The target is diaminopimelate epimerase from a candidate-phylum bacterium: MKIDFFMKVSGSGNDFIIIDNRDGLKRPSPSNIKKICKEKTGIGADGLILLEKGEKGCDFRMVYFNNDGNEAEMCGNGGRSVVLFAYLMKIVKKRDLIFCSKKGKHRAQIKDGNVVKLQLSTPHSLKENLKIKTDGRTFIGSFINTGVPHFVIELDDIESIDVKNIGRKIRFLKVFGKDGTNVNFVKRIKKGVIKIRTYERGVEDETLSCGTGSVASAVIISKKYSIPSPLKVVARSGEILKVYFDENYSEVFLEGKVTPVFLGYNLL

The starting minibinder had 71 residues: MDDKKIIEIPFKTTKELLEKMDELIKLLESGEIDIDNVNIRVSSKNKSPETIWLMIEFFKKLRRFLKRNSR

The two are predicted to dock like this:
């Protein structure tokens, strides 16, 4: 595949190979994508993003492929990464923009220091103060959907909890239906700051960072204690994310640093 | 098993990047390097937009050189 260059970009522990494809000429096969994204023998990435010409109302279109070669819906880390790419490549010349994906339109803002603020799905289906029991222990938490289902449990101590084993059992409880839930263990650190540990559905393990989990946790804690926007979220990785929301939590944004790793010529 | 050669170009200063570009051009002109058989990667620890724009200008200059020398 003949390409001028690409950028490898990292967002909150996910990395992406991003290509300007506004001319529509790059059409990688699933096999090509697997080879390009493969660790050690390829470039290595969680996915490939094509930046394409936007339809009316969008500054550009994001087409996202997982490293297994399959096209997928926009993810928050990929969305923040392609926004910074577009800005650095001068594809967009303004800091407030809208891009399109399979999920629809997404508002984004580029801030100094390679920080991107990205609109995420409107939270819905809030159910507060659910009691659940597993391993002989009762947990009280709240459920919310931030694009995917999240159960949020506030604890005084999240460092000693066995996130993988307890998270897995909660993940599969019948109360959450056949789709189950992601599970977030949250502690308030100080005013306006929470720390989280997340068991991610699909990964089926604790992850170092979860954008939708950060939004879910921030919204639940903000609502519980009347904490104003923005709320800082310390991920397990130590990364600090910010969650912005309006009074009614109808619009939510996730903000975090995005890191250009390198620019390259020729993919394989 | 035919992996392309990776040419890594880390840099700290604009002068260093320009010197490495001149060296790359000389290797391409001499035929010591065939552009179709190499992967080129440019990086810096400085992630500022200004530094990234220097990397982009590096590749734009490379593209112009390759276009002039393709017949």
């Amino acid at each position: 595949m003949k390409i001028d260059f690409f950028m490898k970009v990292s967002g909150s522990g996910n990395d992406f190979i991003i290509i300007d494809n506004r001319d529509g000429l790059k059409r990688p096969s699933p096999s090509n994508i697997k080879k390009i994204c493969k660790e050690k023998t390829g470039i290595g990435a969680d996915g490939l993003i094509l930046l394409e010409k936007g339809e009316k109302g969008c500054d550009f279109r994001m087409v996202y492929f997982n490293n297994d070669g399959n096209e997928a819906e926009m993810c928050g880390n990929g969305g923040r990464s392609v926004v910074l790419f577009a800005y650095l490549m001068k594809i967009v010349k303004k800091r407030d923009l809208i891009f399109c994906s399979k999920k629809g339109k997404h508002r984004a803002q580029i801030k100094d220091g390679n920080v991107v603020k990205l609109q995420l799905s409107t939270p819905h289906s809030l159910k507060e103060n659910l009691k659940i029991k597993t391993d002989g222990r009762t947990f009280i938490g709240s459920f919310i959907n931030t694009g995917v289902p999240h159960f949020v449990i506030e604890l005084d101590d999240i460092e000693s909890i066995d996130v993988k084993n307890i998270g897995r059992k909660i993940r599969f409880l019948k109360v959450f239906g056949k789709d189950g839930t992601n599970v977030n263990f949250v502690k308030r650190i100080k005013k306006g700051v929470i720390k989280i540990r997340t068991y991610e559905r699909g990964v089926e393990d604790e992850t170092l960072s979860c954008g939708t989990g950060s939004v879910a946790s921030a919204v639940i804690i903000s609502k519980k204690y009347s904490i104003p926007s923005p709320l800082k979220v310390v991920a397990r990785s130590g990364e600090i994310l910010k969650v912005y929301f309006d009074e009614n939590y109808s619009e939510v944004f996730l903000e975090g640093k995005v890191t250009p790793v390198f620019l390259g010529y020729n993919l394989l | 098993m035919d992996d392309k050669k990776i040419i890594e170009i880390p840099f700290k200063t604009t002068k260093e990047l320009l010197e490495k570009m001149d060296e790359l051009i000389k290797l391409l002109e001499s035929g010591e390097i065939d552009i179709d058989n190499v992967n080129i990667r440019v990086s810096s620890k400085n992630k500022s937009p200004e530094t990234i724009w220097l990397m982009i200008e590096f590749f734009k200059k490379l593209r112009r050189f390759l276009k002039r020398n393709s017949r």

The site centred on the target's T259–Y265 strand and the tail after it, N266–L268, with D4, F5, L88 and M89 nearby. The binder laid its second strand alongside that strand and its second helix over the adjoining side chains. All structures and binding effects here are model predictions, and experiments might show otherwise.

## Candidate 1

K4Y/R41W changed binder loop residue K4, which hydrogen-bonded to the backbone of target L268, and strand residue R41, which lay against target F262. It would seem that this left predicted affinity far lower. Y4 found no lasting contact, and W41 only grazed target L263 and G264. Losing both original interactions may explain the drop.

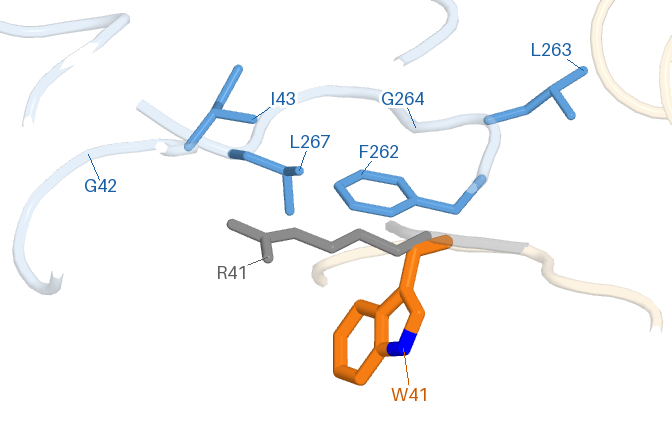
R41W near target F262, L263 and G264, with the old side chain gray, the new one orange and target residues blue. Throughout, dashed lines are the polar contacts of just the one model drawn; only those that persist from model to model count as bonds in the text.

## Candidate 2

P49L/L66W altered both ends of the binder's second helix, where P49 touched target L88 and L66 touched Y265. The modelled interface was plausibly much less stable. L49 merely brushed L88, while W66 kept Y265 and reached target K2. Proline often suits a helix's first turn, so its removal may have mattered.

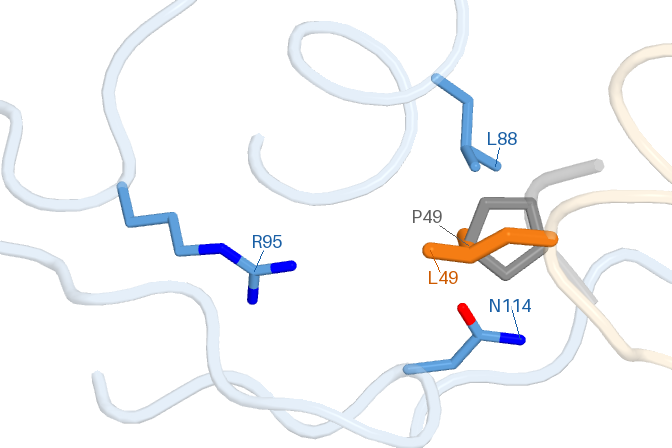
P49L beside target L88, R95 and N114.

## Candidate 3

F59L/R63E replaced binder F59, seated against target F5 and L263–Y265, and R63, salt-bridged to target D4. The binder was predicted to hold on more tightly, and this became the best design so far. L59 kept the same neighbours, and E63 packed against F5 despite lying near the like-charged D4. Binder K4 and N39 gained hydrogen bonds to the target's N266 backbone. Leucine may fit more comfortably, but neither mutation was tested alone.

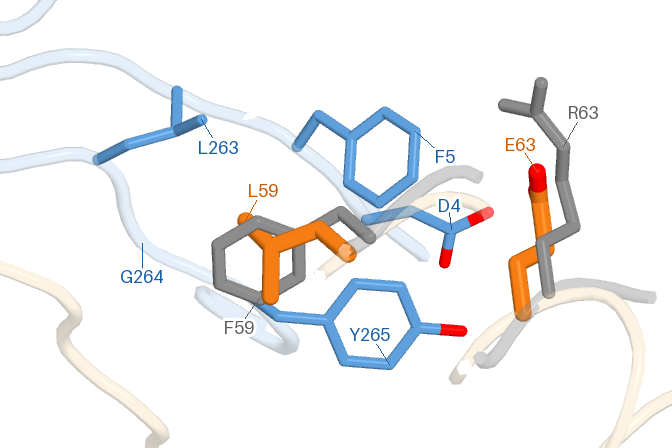
F59L/R63E with target D4, F5 and L263–Y265.

## Candidate 4

R41I/E63Q changed the binder's contact with target F262 and neutralized the glutamate near D4. Computed affinity appeared to fall sharply. I41 still met F262, while Q63 left F5 for target I3 and Y265, and binder N39 lost its bond to N266. Any relief of charge repulsion was apparently outweighed.

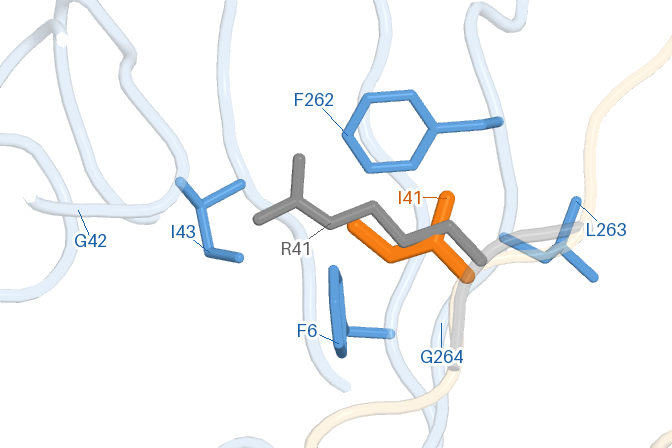
R41I near target F6, I43 and F262.

## Candidate 5

M1R/I40G changed the binder's first residue, which rested on target G42 and I43, and strand residue I40, backbone-paired with target Y265. The predicted interface was far less stable, with no reliable placement of the binder. Glycine can make the same backbone bonds, but its flexibility may have loosened the strand.

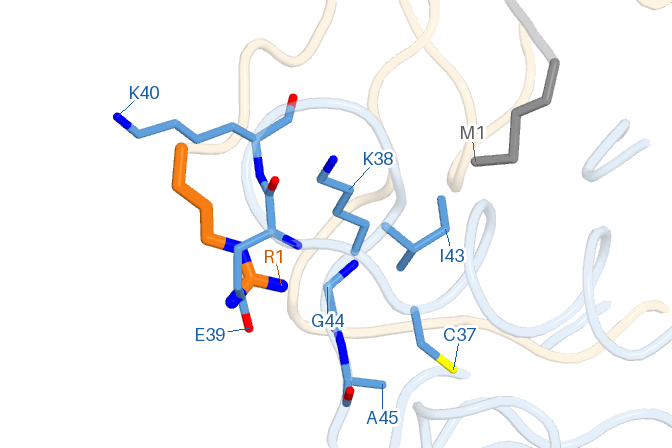
M1R, laid onto the earlier design's pose, near target K38, E39 and I43.

## Candidate 6

V42P/K47F replaced binder V42, backbone-paired with target L263, and loop residue K47, which lay along target T259 and P260 and bonded to the P260 and V261 backbone. The binder was expected to hold on far more loosely, and its position became uncertain. Proline lacks an amide hydrogen for strand pairing, and phenylalanine lacks lysine's hydrogen-bonding tip, so either could be responsible.

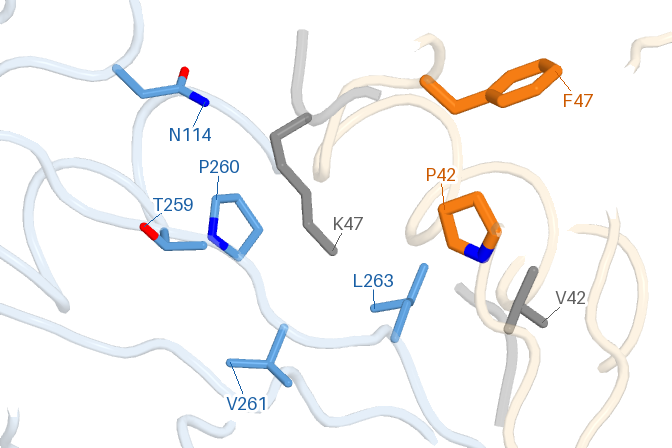
V42P/K47F, laid onto the earlier design's pose, near target T259–V261 and L263.

## Candidate 7

V38T/N39L changed neighbouring binder strand residues, both hydrogen-bonded to target N266. Predicted affinity rose, making this the best design so far, with F59L/R63E retained. T38 kept its backbone bond, while L39 settled against target F6, I43, N266 and L267. Covering that largely hydrophobic patch is a likely benefit, though threonine may also have contributed.

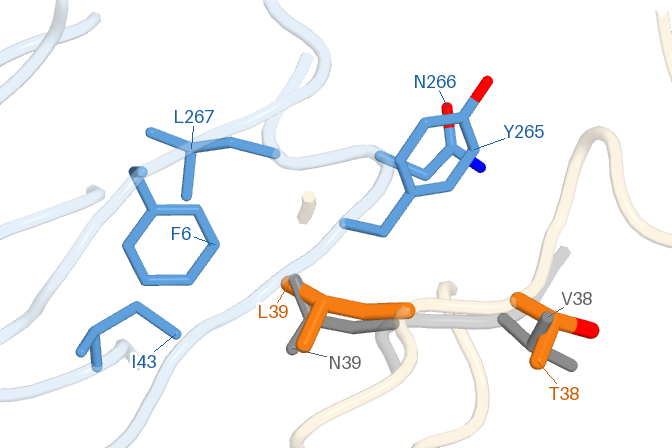
V38T/N39L with target F6, I43, N266 and L267.

## Candidate 8

R41L/N46D replaced binder R41, against target F262, and loop residue N46, which had no persistent target contact. The modelled interface was plausibly about as stable as before, and neither mutation was kept. L41 touched F262 and also target F6, D46 stayed free, and binder L39 lost L267. Leucine may substitute adequately for arginine's aliphatic stem.

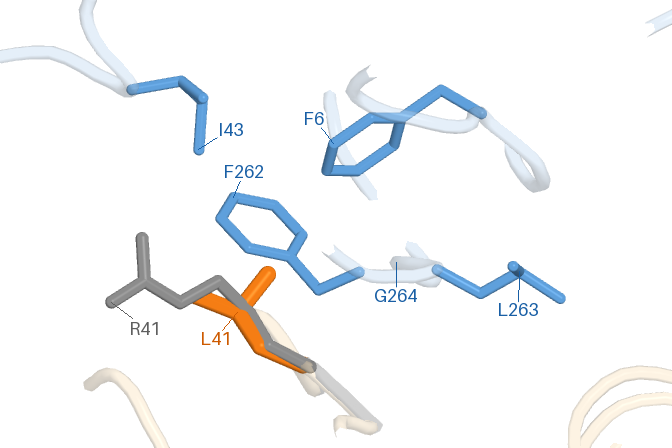
R41L beside target F6 and F262.

## Candidate 9

D2E/R41Y lengthened binder D2, salt-bridged to target K35, and put a ring in place of R41 on F262. The predicted hold was looser than that of the best design so far. Y41 reached F6 and F262, as leucine had, but E2 lost the salt bridge and only skimmed target T41. That lost pairing is a plausible cost.

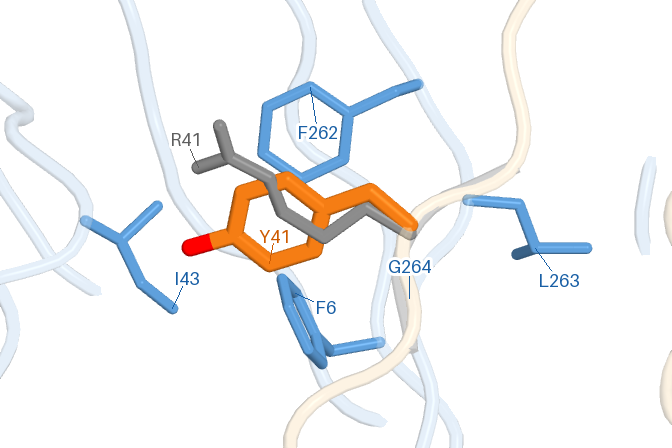
R41Y beside target F6 and F262.

## Candidate 10

L39F/I56L changed binder L39, on the target's F6/I43/L267 patch, and helix residue I56, against target M89 and L263. Modelled affinity seemed lower. L56 kept its partners, but F39 retained only I43, suggesting that a rigid ring fits this patch less well than leucine.

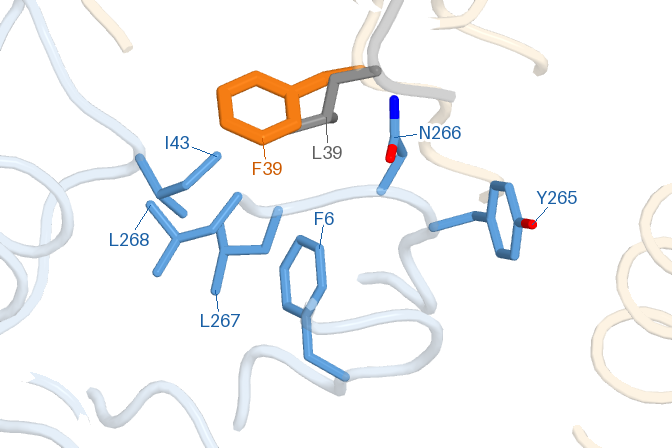
L39F near target F6, I43, N266 and L267.

## Candidate 11

I35N/L59K replaced binder loop residue I35, whose backbone bonded to target N266, and L59, against target F5, L263 and G264. The computed interface was plausibly less stable. Binder residues 35–38 lost their bonds to N266 and shifted toward L267. K59 touched F5 and Y265 but left L263, and its charge probably suited these surroundings poorly.

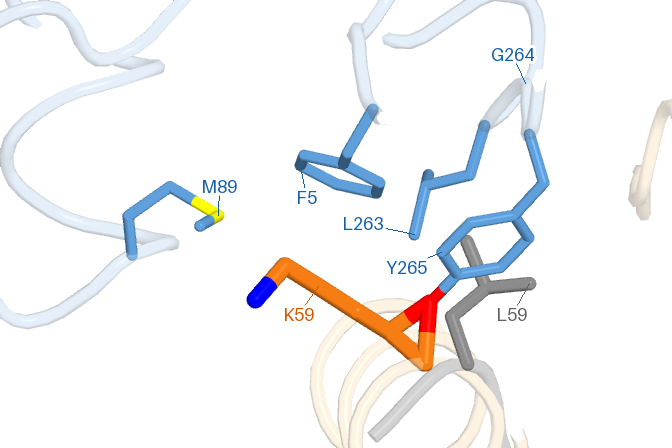
L59K among target F5, L263 and Y265.

## Candidate 12

L39Y/I40Q changed binder L39, on the hydrophobic patch, and I40, paired with target Y265. The predicted hold was much looser, and no dependable binding arrangement emerged. This echoed both the earlier ring at 39 and the earlier loss of I40, whose branched side chain may stabilize the strand.

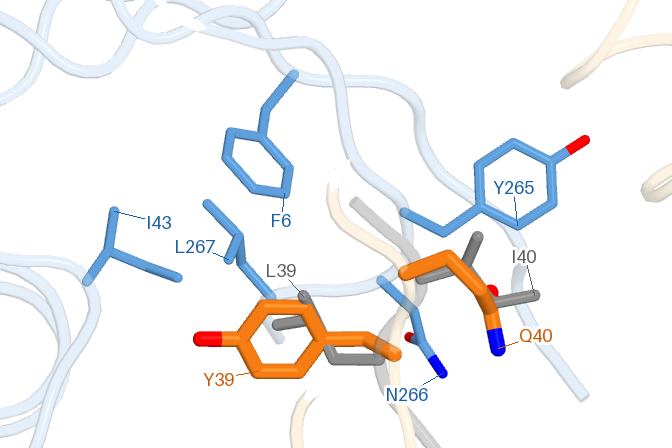
L39Y/I40Q near target F6, I43 and Y265.

## Candidate 13

D36S/E63R changed binder D36, which grazed target N266, and returned arginine to position 63, where glutamate lay against target F5 and Y265, near D4. Predicted affinity declined. S36 stayed peripheral, and R63 kept that packing and restored the D4 salt bridge, while binder L62 lost Y265. The contacts offer no clear explanation, but the salt bridge did not guarantee a gain.

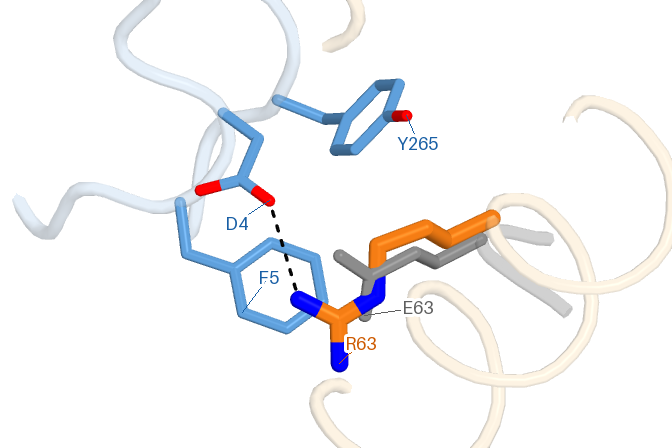
E63R with target D4, F5 and Y265.

## Candidate 14

M1F/R41I replaced binder M1, on target G42 and I43, and R41, on F262. The modelled interface was plausibly far less stable. F1 made no sustained contact, I41 kept F262, and binder K4 and L39 lost contacts with the target's tail. Both candidates carrying I41 fell steeply, hinting that branching next to the backbone is unwelcome here, though each had another mutation.

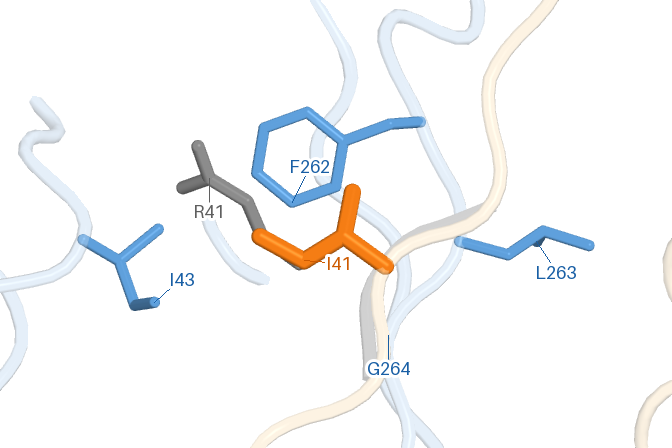
R41I near target I43 and F262.

## Candidate 15

S43P/L59I changed binder strand residue S43, lightly touching target V261 and F262, and L59, against F5, L263 and G264. The binder was predicted to hold on far more loosely. I59 traded G264 for Y265, and although binder S44 gained bonds to P260 and V261, K47 lost target N114 and T259. Proline may have distorted the strand's end, and isoleucine suits a helix less well than leucine.

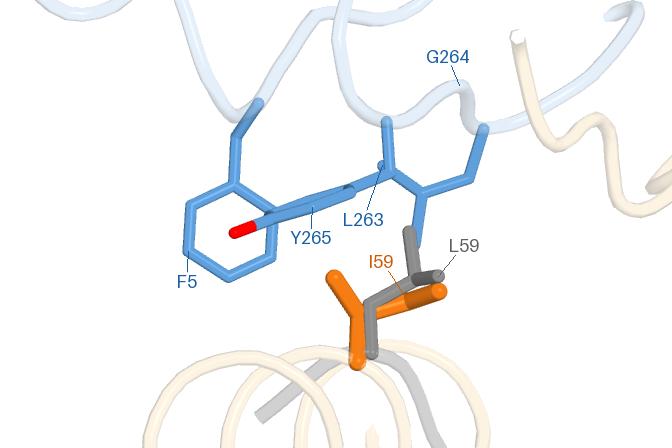
L59I among target F5, L263 and Y265.

## The resulting design

The best design overall was candidate 7, carrying V38T/N39L/F59L/R63E, with much stronger predicted binding than the start: MDDKKIIEIPFKTTKELLEKMDELIKLLESGEIDIDNTLIRVSSKNKSPETIWLMIEFLKKLERFLKRNSR

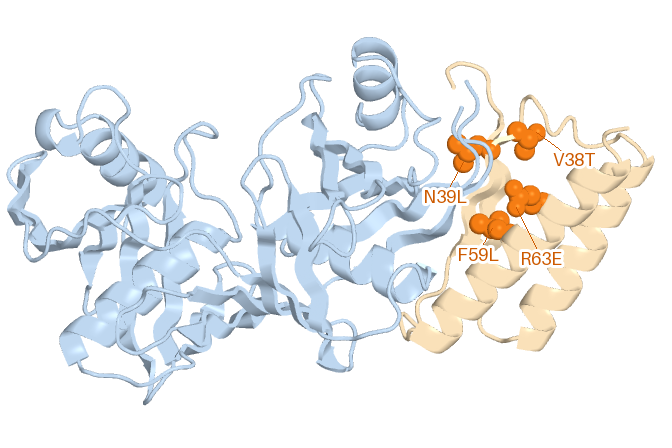
The whole final complex, with the target pale blue, the binder pale orange and side chains differing from the start as orange spheres.

The predictions favor a binder that pairs its strand with the target's, through I40 to Y265 and V42 to L263, and covers the hydrophobic surfaces on either side. On one side, leucine at binder position 39 suited target F6, I43 and L267, with arginine, or perhaps leucine, at 41 over F262. On the other, leucine at 59 suited target F5 and L263, supported by the binder's P49, I52, I56 and L66. Glutamate at 63 was accommodated despite target D4. At the edges, the favored design kept binder M1 on target I43, D2 paired with K35, and K47 bonded to the P260–V261 backbone.

Since mutations always came in pairs, individual preferences remain inferences. The predictions argue against proline or glycine in the pairing strand, glutamine at 40, aromatic rings at 39 or 41, isoleucine at 41, and lysine or isoleucine at 59.